Target, Holliday junction resolvase RecU from Spiroplasma: MKWNLNKGMFLETVINHANKYYLNNNIALVSKINVNINLVKIEDKQITKANFSQNFNCDYIGLFQGTYLEFEAKETYKDHFSFINLKKHQEEKLVSVTQNFGLGFVIIYFHNFDQYFCVNILKLVWQAKENKKIPYLWFKENAIEIFMKNGLLLDYLSGVSRLINCI

Starting design, a 75-residue minibinder: GKTLSAAEKLIERLKKDPKNRRLLKDMLKAIRDLSGGDISEEFYEALMNGDDENAKRILQRLFEEHPDFFAEYLD

Co-folded model of the target and the binder:
């Protein structure tokens, strides 16, 4: 049973819908990065053996008004975000993107509150030095809340615009 | 029929889903597990765009293919 994979898919569905809207309306180009595989064995035009290849990118990359975006989408049923849920290579990539004048950020969804936040990776890393379990209240006070526009579209690019303007 | 009536009722419930969207999340998970992730994304898109006809079509097919799993909705 793939219990963990299925539990983490709601936010991805919401973002994939928003990304289609942004593409179709020429607002932004944002793509989900597919899992890379090495093809080990092919028999009768079928892949019979493969393994995962190394992927240094986060889940999503994009271009918005000339700014390179890279971000992770995380969700939790808890009243806090555990920073350990951001893998070290993901953290390092998002920091590097930001240091190179792109925007590295995280979108976090809290199921219990039905609220979405976006936050610059540097601010998140700084807070994690004090406490790896970052409470929901910290996001209310320190992150940018993003909302469903007209109940149909998670308008996360409004939050991205605010993050860009603060850099 | 029975599956169409159930689909119509479930869509109305989904439009009134509580703040945590629990019913929507359960349905998206069920559709993903039983019909595939592409169908689950299509269902979400139909609901968000107000395409009730496509949302009903997906649910009808789901109920017809898995009646025991959805027995409580088909009563």
């Amino acid at each position: 049973m793939k219990w963990n994979l299925n539990k983490g898919m709601f936010l991805e569905t919401v973002i994939n819908h928003a990304n289609k809207y942004y593409l179709n309306n020429n607002i932004a180009l944002v793509s989900k990065i597919n899992v890379n595989i090495n093809l080990v064995k092919i028999e009768d035009k079928q892949i019979t053996k493969a393994n995962f290849s190394q992927n240094f990118n986060c889940d999503y990359i994009g271009l918005f008004q000339g700014t390179y975006l890279e971000f992770e989408a995380k969700e939790t049923y808890k009243d806090h975000f555990s920073f350990i849920n951001l893998k070290k290579h993901q953290e390092e990539k998002l920091v590097s993107v930001t240091q190179n004048f792109g925007l590295g950020f995280v979108i976090i969804y809290f199921h219990n509150f039905d609220q979405y936040f976006c936050v610059n990776i540097l601010k998140l890393v700084w807070q994690a030095k004090e406490n790896k379990k970052i409470p929901y209240l910290w996001f209310k006070e320190n992150a940018i809340e993003i909302f469903m526009k007209n109940g149909l579209l998670l308008d996360y690019l409004s939050g991205v615009s605010r993050l860009i303007n603060c850099i | 029929g029975k599956t169409l009536s159930a689909a119509e009722k479930l869509i109305e419930r989904l439009k009134k889903d509580p703040k945590n969207r629990r019913l929507l999340k359960d349905m998206l998970k069920a559709i993903r597990d039983l019909s595939g992730g592409d169908i689950s994304e299509e269902f979400y898109e139909a609901l968000m765009n107000g395409d009730d006809e496509n949302a009903k079509r997906i649910l009808q097919r789901l109920f017809e293919e898995h009646p025991d799993f959805f027995a409580e909705y088909l009563d």

The site on the target combines a helical face running from Met9 to Lys20 with nearby Tyr109, His111, Asp114 and Leu152. The starting binder meets it mainly through helices 2 and 3. All structures and binding effects here are computed, not measured. Each trial modifies the parent sequence, the best design up to that point, and is compared with it.

## Trial 1: K19R and Y44W

Binder loop residue Lys19 has no consistent target contact, whereas Tyr44 in helix 3 rests against target Thr13, Val14 and His17. The model suggests that the substitutions leave affinity far lower than before. No reliable complex emerges. Tryptophan may be too bulky here, although K19R could contribute.

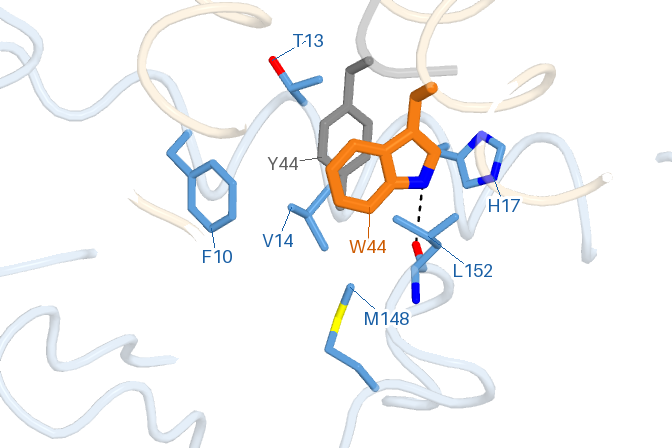
Y44W near target Thr13, Val14 and His17, with the old side chain gray, the new one orange and target residues blue. Each close-up shows one of several predicted models, with close polar atoms joined by dashes; the description keeps to bonds found in a majority of the models.

## Trial 2: R21K

Binder Arg21 in helix 2 lies against target Asp114 and forms a salt bridge with it. Introducing R21K increases predicted affinity, and this variant becomes the parent sequence. Lys21 keeps the salt bridge and adds a hydrogen bond to target Tyr116. Its compact charged tip may fit these two partners better.

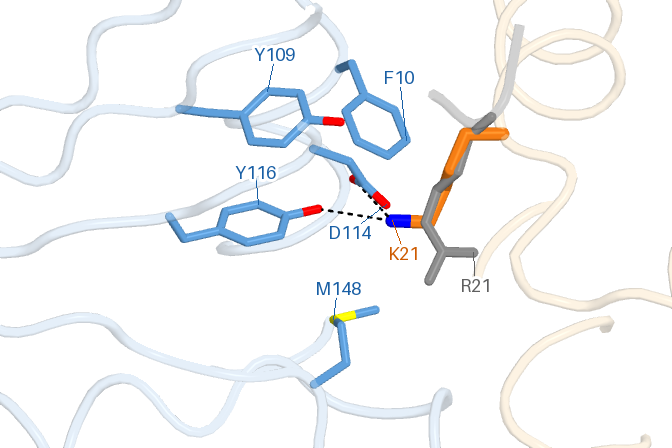
R21K near target Asp114 and Tyr116.

## Trial 3: K25Q and E72G

Binder Lys25 in helix 2 contacts target Phe10, Tyr109 and His111, hydrogen-bonding to the last two. Glu72 in helix 5 grazes target Lys2. Predicted affinity falls sharply relative to the parent sequence, and the binding mode becomes uncertain. Glutamine lacks lysine's reach and charge, while glycine may loosen helix 5.

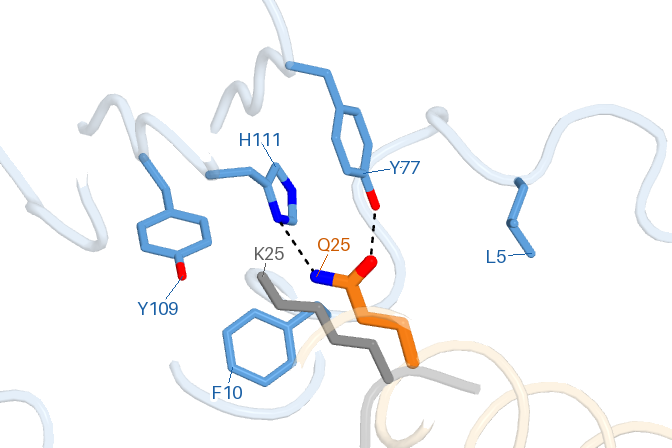
K25Q near target Phe10, Tyr109 and His111.

## Trial 4: K25Y and R32Y

Both substitutions lie in binder helix 2, where Lys25 meets target Phe10, Tyr109 and His111, and Arg32 leans on target Met9. The model suggests that the pair leaves affinity much lower. The binder shifts, bringing Tyr25 against target Phe10, Val14, Met148 and Leu152, and Tyr32 against His17 and Leu152. Binder Lys21 loses its bond to Tyr116, and Glu45 its contact with His17. The new aromatic packing apparently cannot replace the original polar contacts.

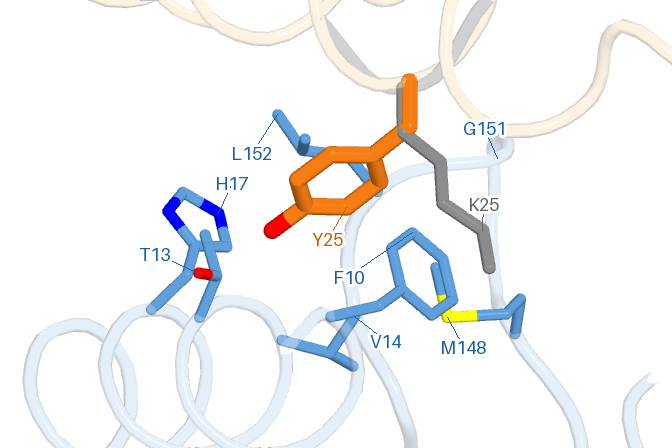
K25Y near target Phe10, Val14, Met148 and Leu152, with the old binder superimposed on the new pose.

## Trial 5: E45P

Binder Glu45 in helix 3 touches target His17 and forms a salt bridge with Lys20. Introducing E45P greatly decreases predicted affinity. The binder moves, and Pro45 only brushes His17. Proline removes the charge pair and probably distorts the helix.

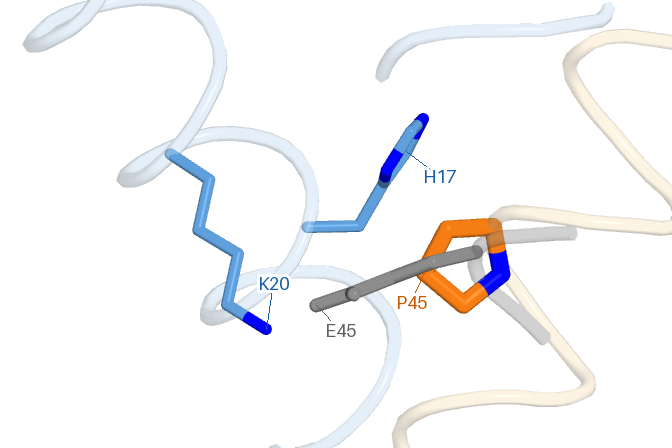
E45P near target His17 and Lys20.

## Trial 6: L23K and M48N

Binder Leu23 in helix 2 makes no lasting target contact, while Met48 in helix 3 sits against target His17 and Leu152. Computed affinity drops steeply following these substitutions, and the model cannot place the binder reliably. Polar asparagine may suit Leu152 poorly, or a charge at position 23 may disturb the binder's fold.

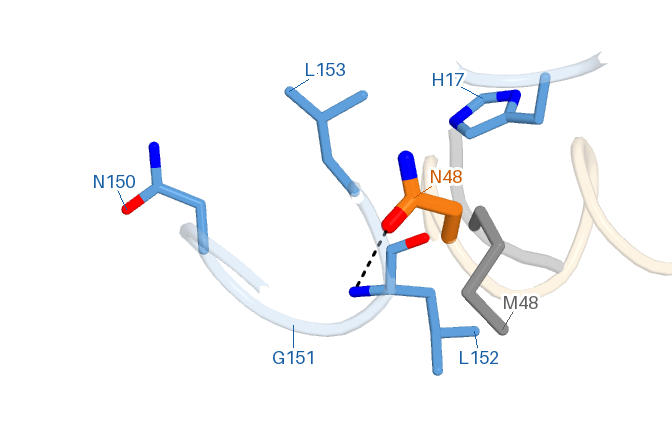
M48N near target His17 and Leu152.

## Trial 7: L23E

Binder Leu23, which does not consistently reach the target, is now replaced alone. The model suggests that L23E leaves affinity lower than before. Glu23 also stays off the interface, so contacts do not explain the loss. Leucine may help support the binder's fold.

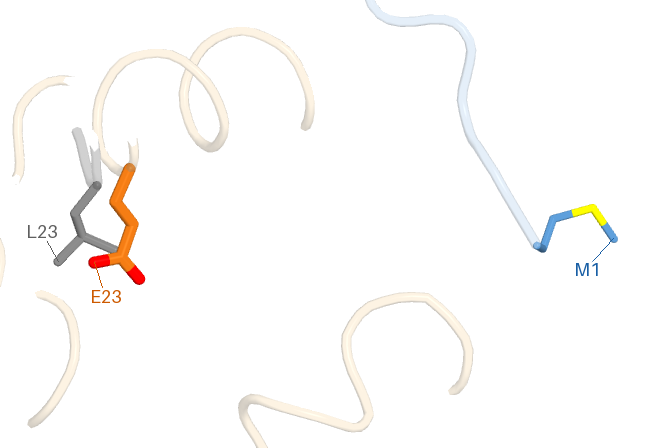
L23E, shown with target Met1.

## Trial 8: M27L and Y44N

Binder Met27 in helix 2 touches target Trp3, and Tyr44 covers target Thr13, Val14 and His17. Introducing both substitutions strongly decreases predicted affinity, with no dependable pose. Asparagine likely covers too little of the target helix, though the effect of M27L cannot be separated.

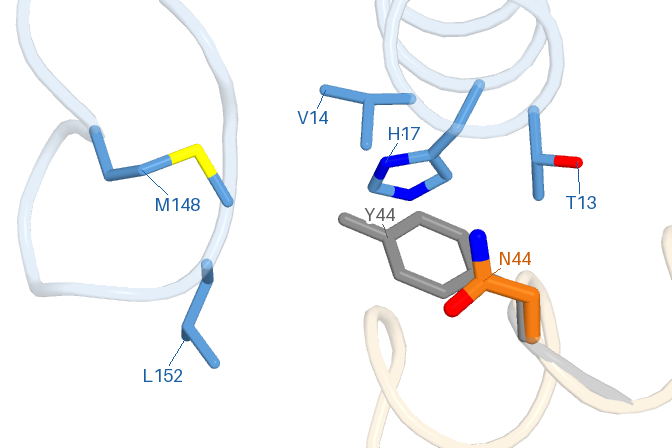
Y44N near target Thr13, Val14 and His17, with the variant superimposed on the earlier design's pose.

## Trial 9: K25M and K29R

Binder Lys25 hydrogen-bonds to target Tyr109 and His111. One turn along, Lys29 contacts target Asn4 and Leu5 and hydrogen-bonds to the Asn4 backbone. Modelled affinity following the pair decreases markedly, and docking becomes unreliable. Methionine mimics lysine's nonpolar stem but cannot donate its hydrogen bonds, a plausible cause, although the larger Arg29 may also matter.

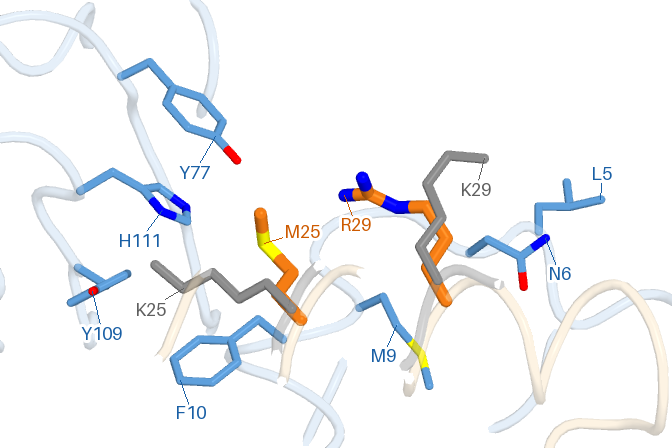
K25M and K29R near target Leu5, Phe10, Tyr109 and His111.

## Trial 10: E45K and Y73R

Binder Glu45 pairs with target Lys20, and Tyr73 in helix 5 rests on target Trp3. The model suggests that these substitutions leave affinity far lower. It finds no convincing complex. Lys45 would put a positive charge opposite Lys20, and Arg73 gives up an aromatic contact, so either could be responsible.

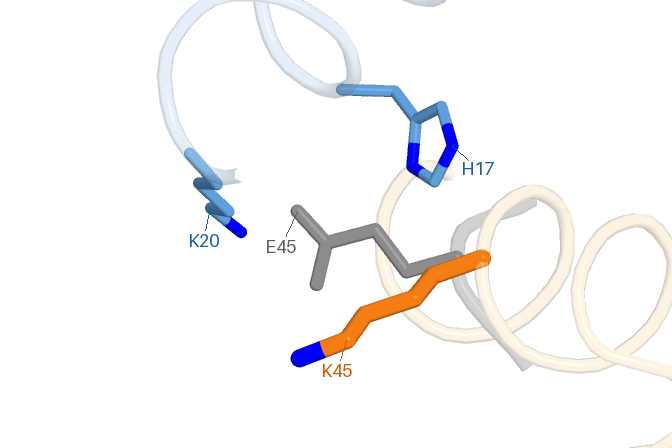
E45K near target His17 and Lys20.

## Trial 11: R13W

Binder Arg13 in helix 1 has no regular contact with the target. Introducing R13W nevertheless greatly decreases predicted affinity, leaving the pose unresolved. The contacts offer no explanation, though a bulky ring might perturb the binder's own helix packing.

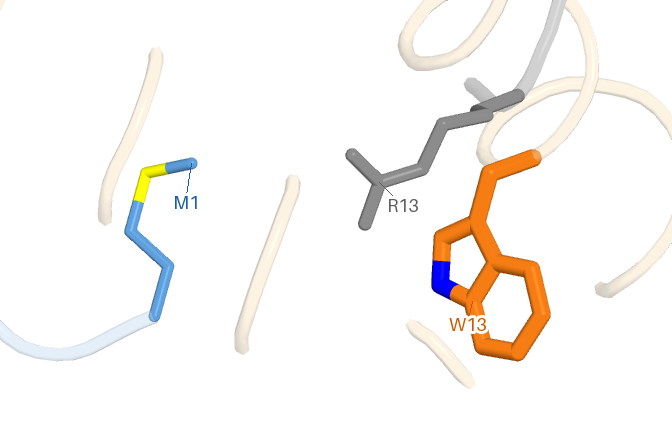
R13W, shown with target Met1.

## Trial 12: K25A and A71L

Binder Lys25 reaches target Phe10, Tyr109 and His111, whereas Ala71 in helix 5 lies off the interface. Predicted affinity following the pair decreases sharply, and no trustworthy pose results. Alanine can supply neither lysine's extended packing nor its hydrogen bonds. The recurring losses implicate Lys25, although each involves a second substitution.

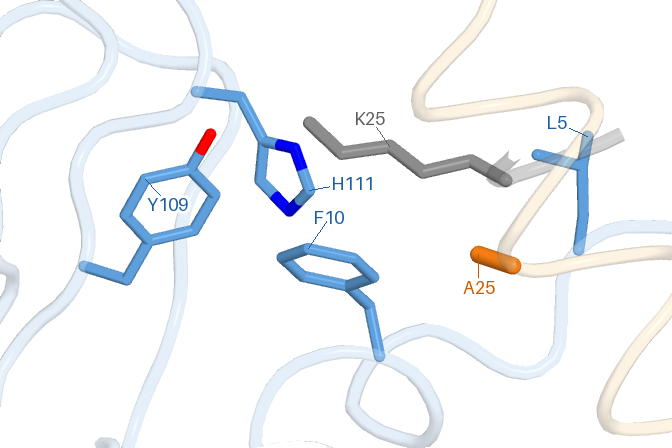
K25A near target Phe10, Tyr109 and His111.

## Trial 13: L23I and F70M

Neither binder Leu23 nor Phe70 in helix 5 touches the target consistently. The model suggests that the substitutions leave affinity much lower. Both new residues remain off the interface, and binder Tyr44 even gains a hydrogen bond to the target Leu152 backbone. These contacts do not account for the loss, which may arise from packing within the binder.

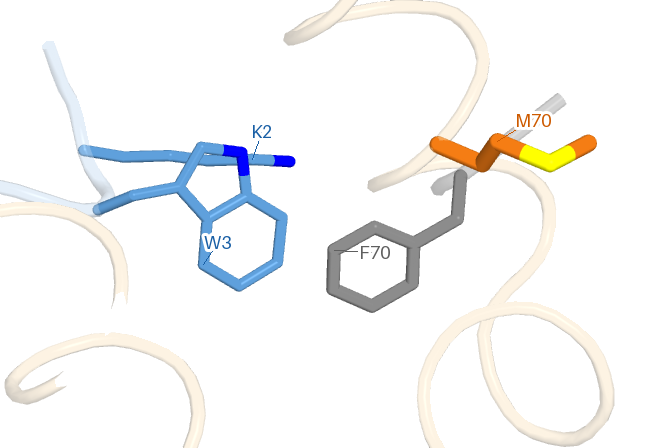
F70M, shown with target Lys2 and Trp3.

## Trial 14: K29Q and N49E

Binder Lys29 contacts target Asn4 and Leu5, while Asn49 in helix 3 hydrogen-bonds to target His17. Introducing the pair increases predicted affinity, and both substitutions enter the parent sequence. Gln29 lightly touches target Asn4, Lys7 and Gly8, and Glu49 retains the bond to His17. Removing a positive charge near Lys7 may help, as may giving His17 an acidic partner, but neither effect is isolated.

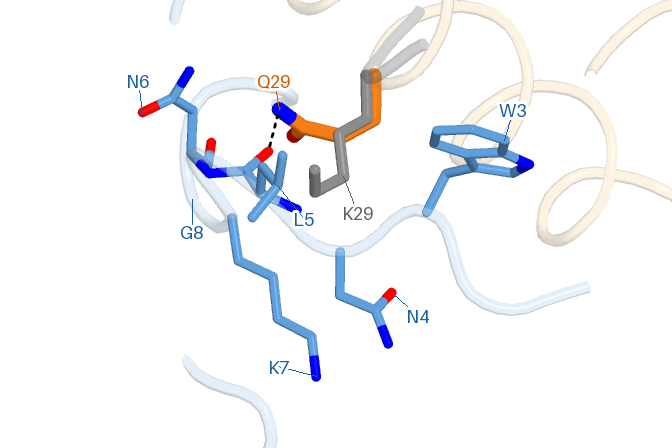
K29Q near target Asn4, Lys7 and Gly8.

## Trial 15: Q29V and E49D

Binder Gln29 skims target Asn4, Lys7 and Gly8, and Glu49 hydrogen-bonds to target His17. Computed affinity following these substitutions falls far below that of the parent sequence, with no well-defined complex. Valine and aspartate are shorter and less favorable in helices than the residues they replace, so reach or helix stability may suffer.

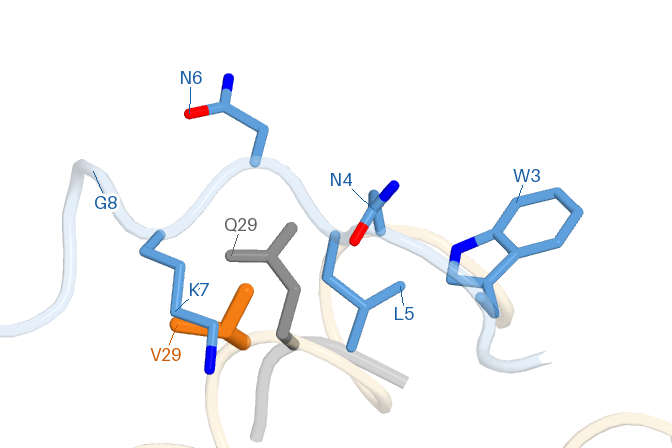
Q29V near target Asn4, Lys7 and Gly8.

## Trial 16: D33E and Y44I

Binder Asp33 in helix 2 has no persistent target contact, while Tyr44 lies across target Thr13, Val14 and His17. The model suggests that the pair leaves affinity far lower, and the binder's placement is uncertain. D33E may contribute, but the results with tryptophan, asparagine and isoleucine together suggest that this surface prefers tyrosine's particular shape.

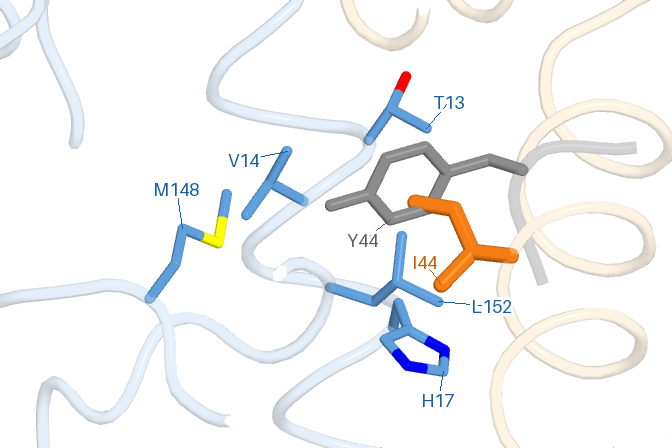
Y44I near target Thr13, Val14 and His17.

## Trial 17: D33Q and F69Y

Binder Asp33 makes no stable target contact, and Phe69 in helix 5 rests against target Trp3. Introducing both substitutions decreases predicted affinity. Gln33 finds no partner, while Tyr69 keeps the Trp3 contact and adds target Met1. The contacts leave the decline unexplained, though losing a negative charge near the target's lysine-bearing N-terminus could contribute.

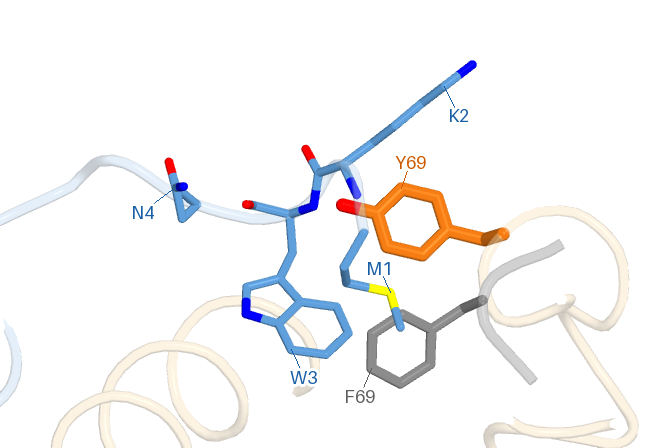
F69Y near target Met1 and Trp3.

## Trial 18: M48A and E72A

Binder Met48 sits against target His17 and Leu152, and Glu72 now hydrogen-bonds to target Trp3. Predicted affinity following the pair increases, and both substitutions are kept. Ala48 still touches His17 and Leu152, and Ala72 meets target Met1. Binder Tyr44 gains packing against Leu152 and a hydrogen bond to its backbone, while Glu49 loses its bond to His17. A smaller nonpolar residue at position 48 may let helix 3 settle closer, although E72A could share the credit.

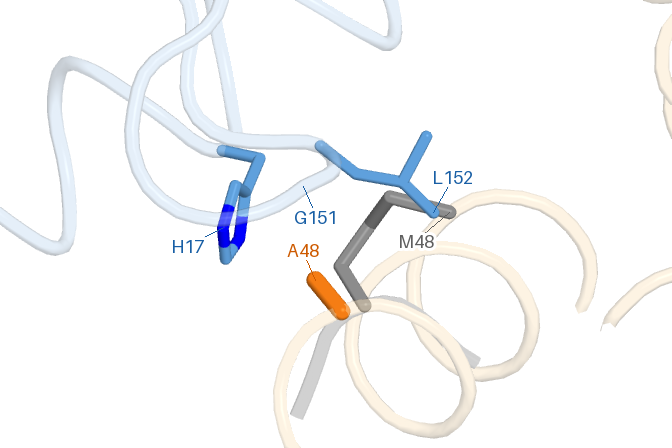
M48A near target His17 and Leu152.

## Final design and preferences of the site

The best design carries R21K, K29Q, M48A, N49E and E72A. Its interface is modelled with confidence, and its predicted affinity is far above that of the starting design.

Final sequence: GKTLSAAEKLIERLKKDPKNKRLLKDMLQAIRDLSGGDISEEFYEALAEGDDENAKRILQRLFEEHPDFFAAYLD

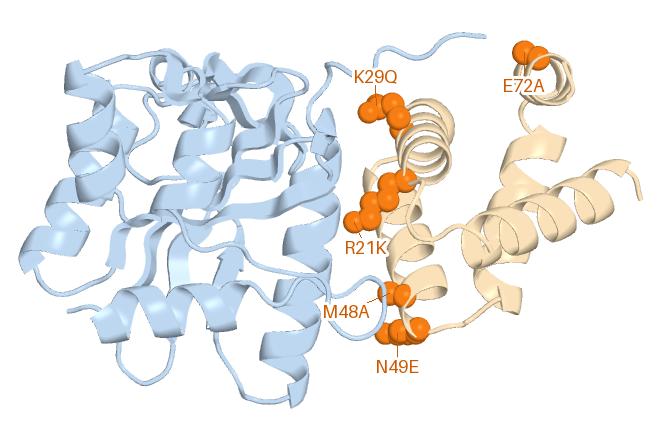
The final complex, with the target pale blue, the binder pale orange and side chains that differ from the start as orange spheres.

On binder helix 2, the predictions favor lysine at position 21, paired with target Asp114, and lysine at 25, whose stem lies against target Phe10 and whose tip bonds to Tyr109 and His111. Binder Leu28 also covers Phe10, and Arg32 meets target Met9 and Thr13. Neutral Gln29 and acidic Asp33 face target Lys7, with Asp33 forming a salt bridge in the final model.

On helix 3, they favor tyrosine at 44 across target Thr13, Val14, His17 and Leu152, glutamate at 45 opposite Lys20, and a small nonpolar residue at 48. Binder Glu41 hydrogen-bonds to target Asn16 but sits near the like-charged Glu12, and remains untested. At the edge, nonpolar binder Ala30 and Phe69 meet target Trp3, and Ala72 meets Met1.

The predictions argue against replacing binder Lys25 or Tyr44, or placing proline or a positive charge at 45, although most of that evidence comes from paired substitutions. They also favor retaining binder Arg13 and Leu23, where single substitutions lower predicted affinity despite the absence of consistent target contacts.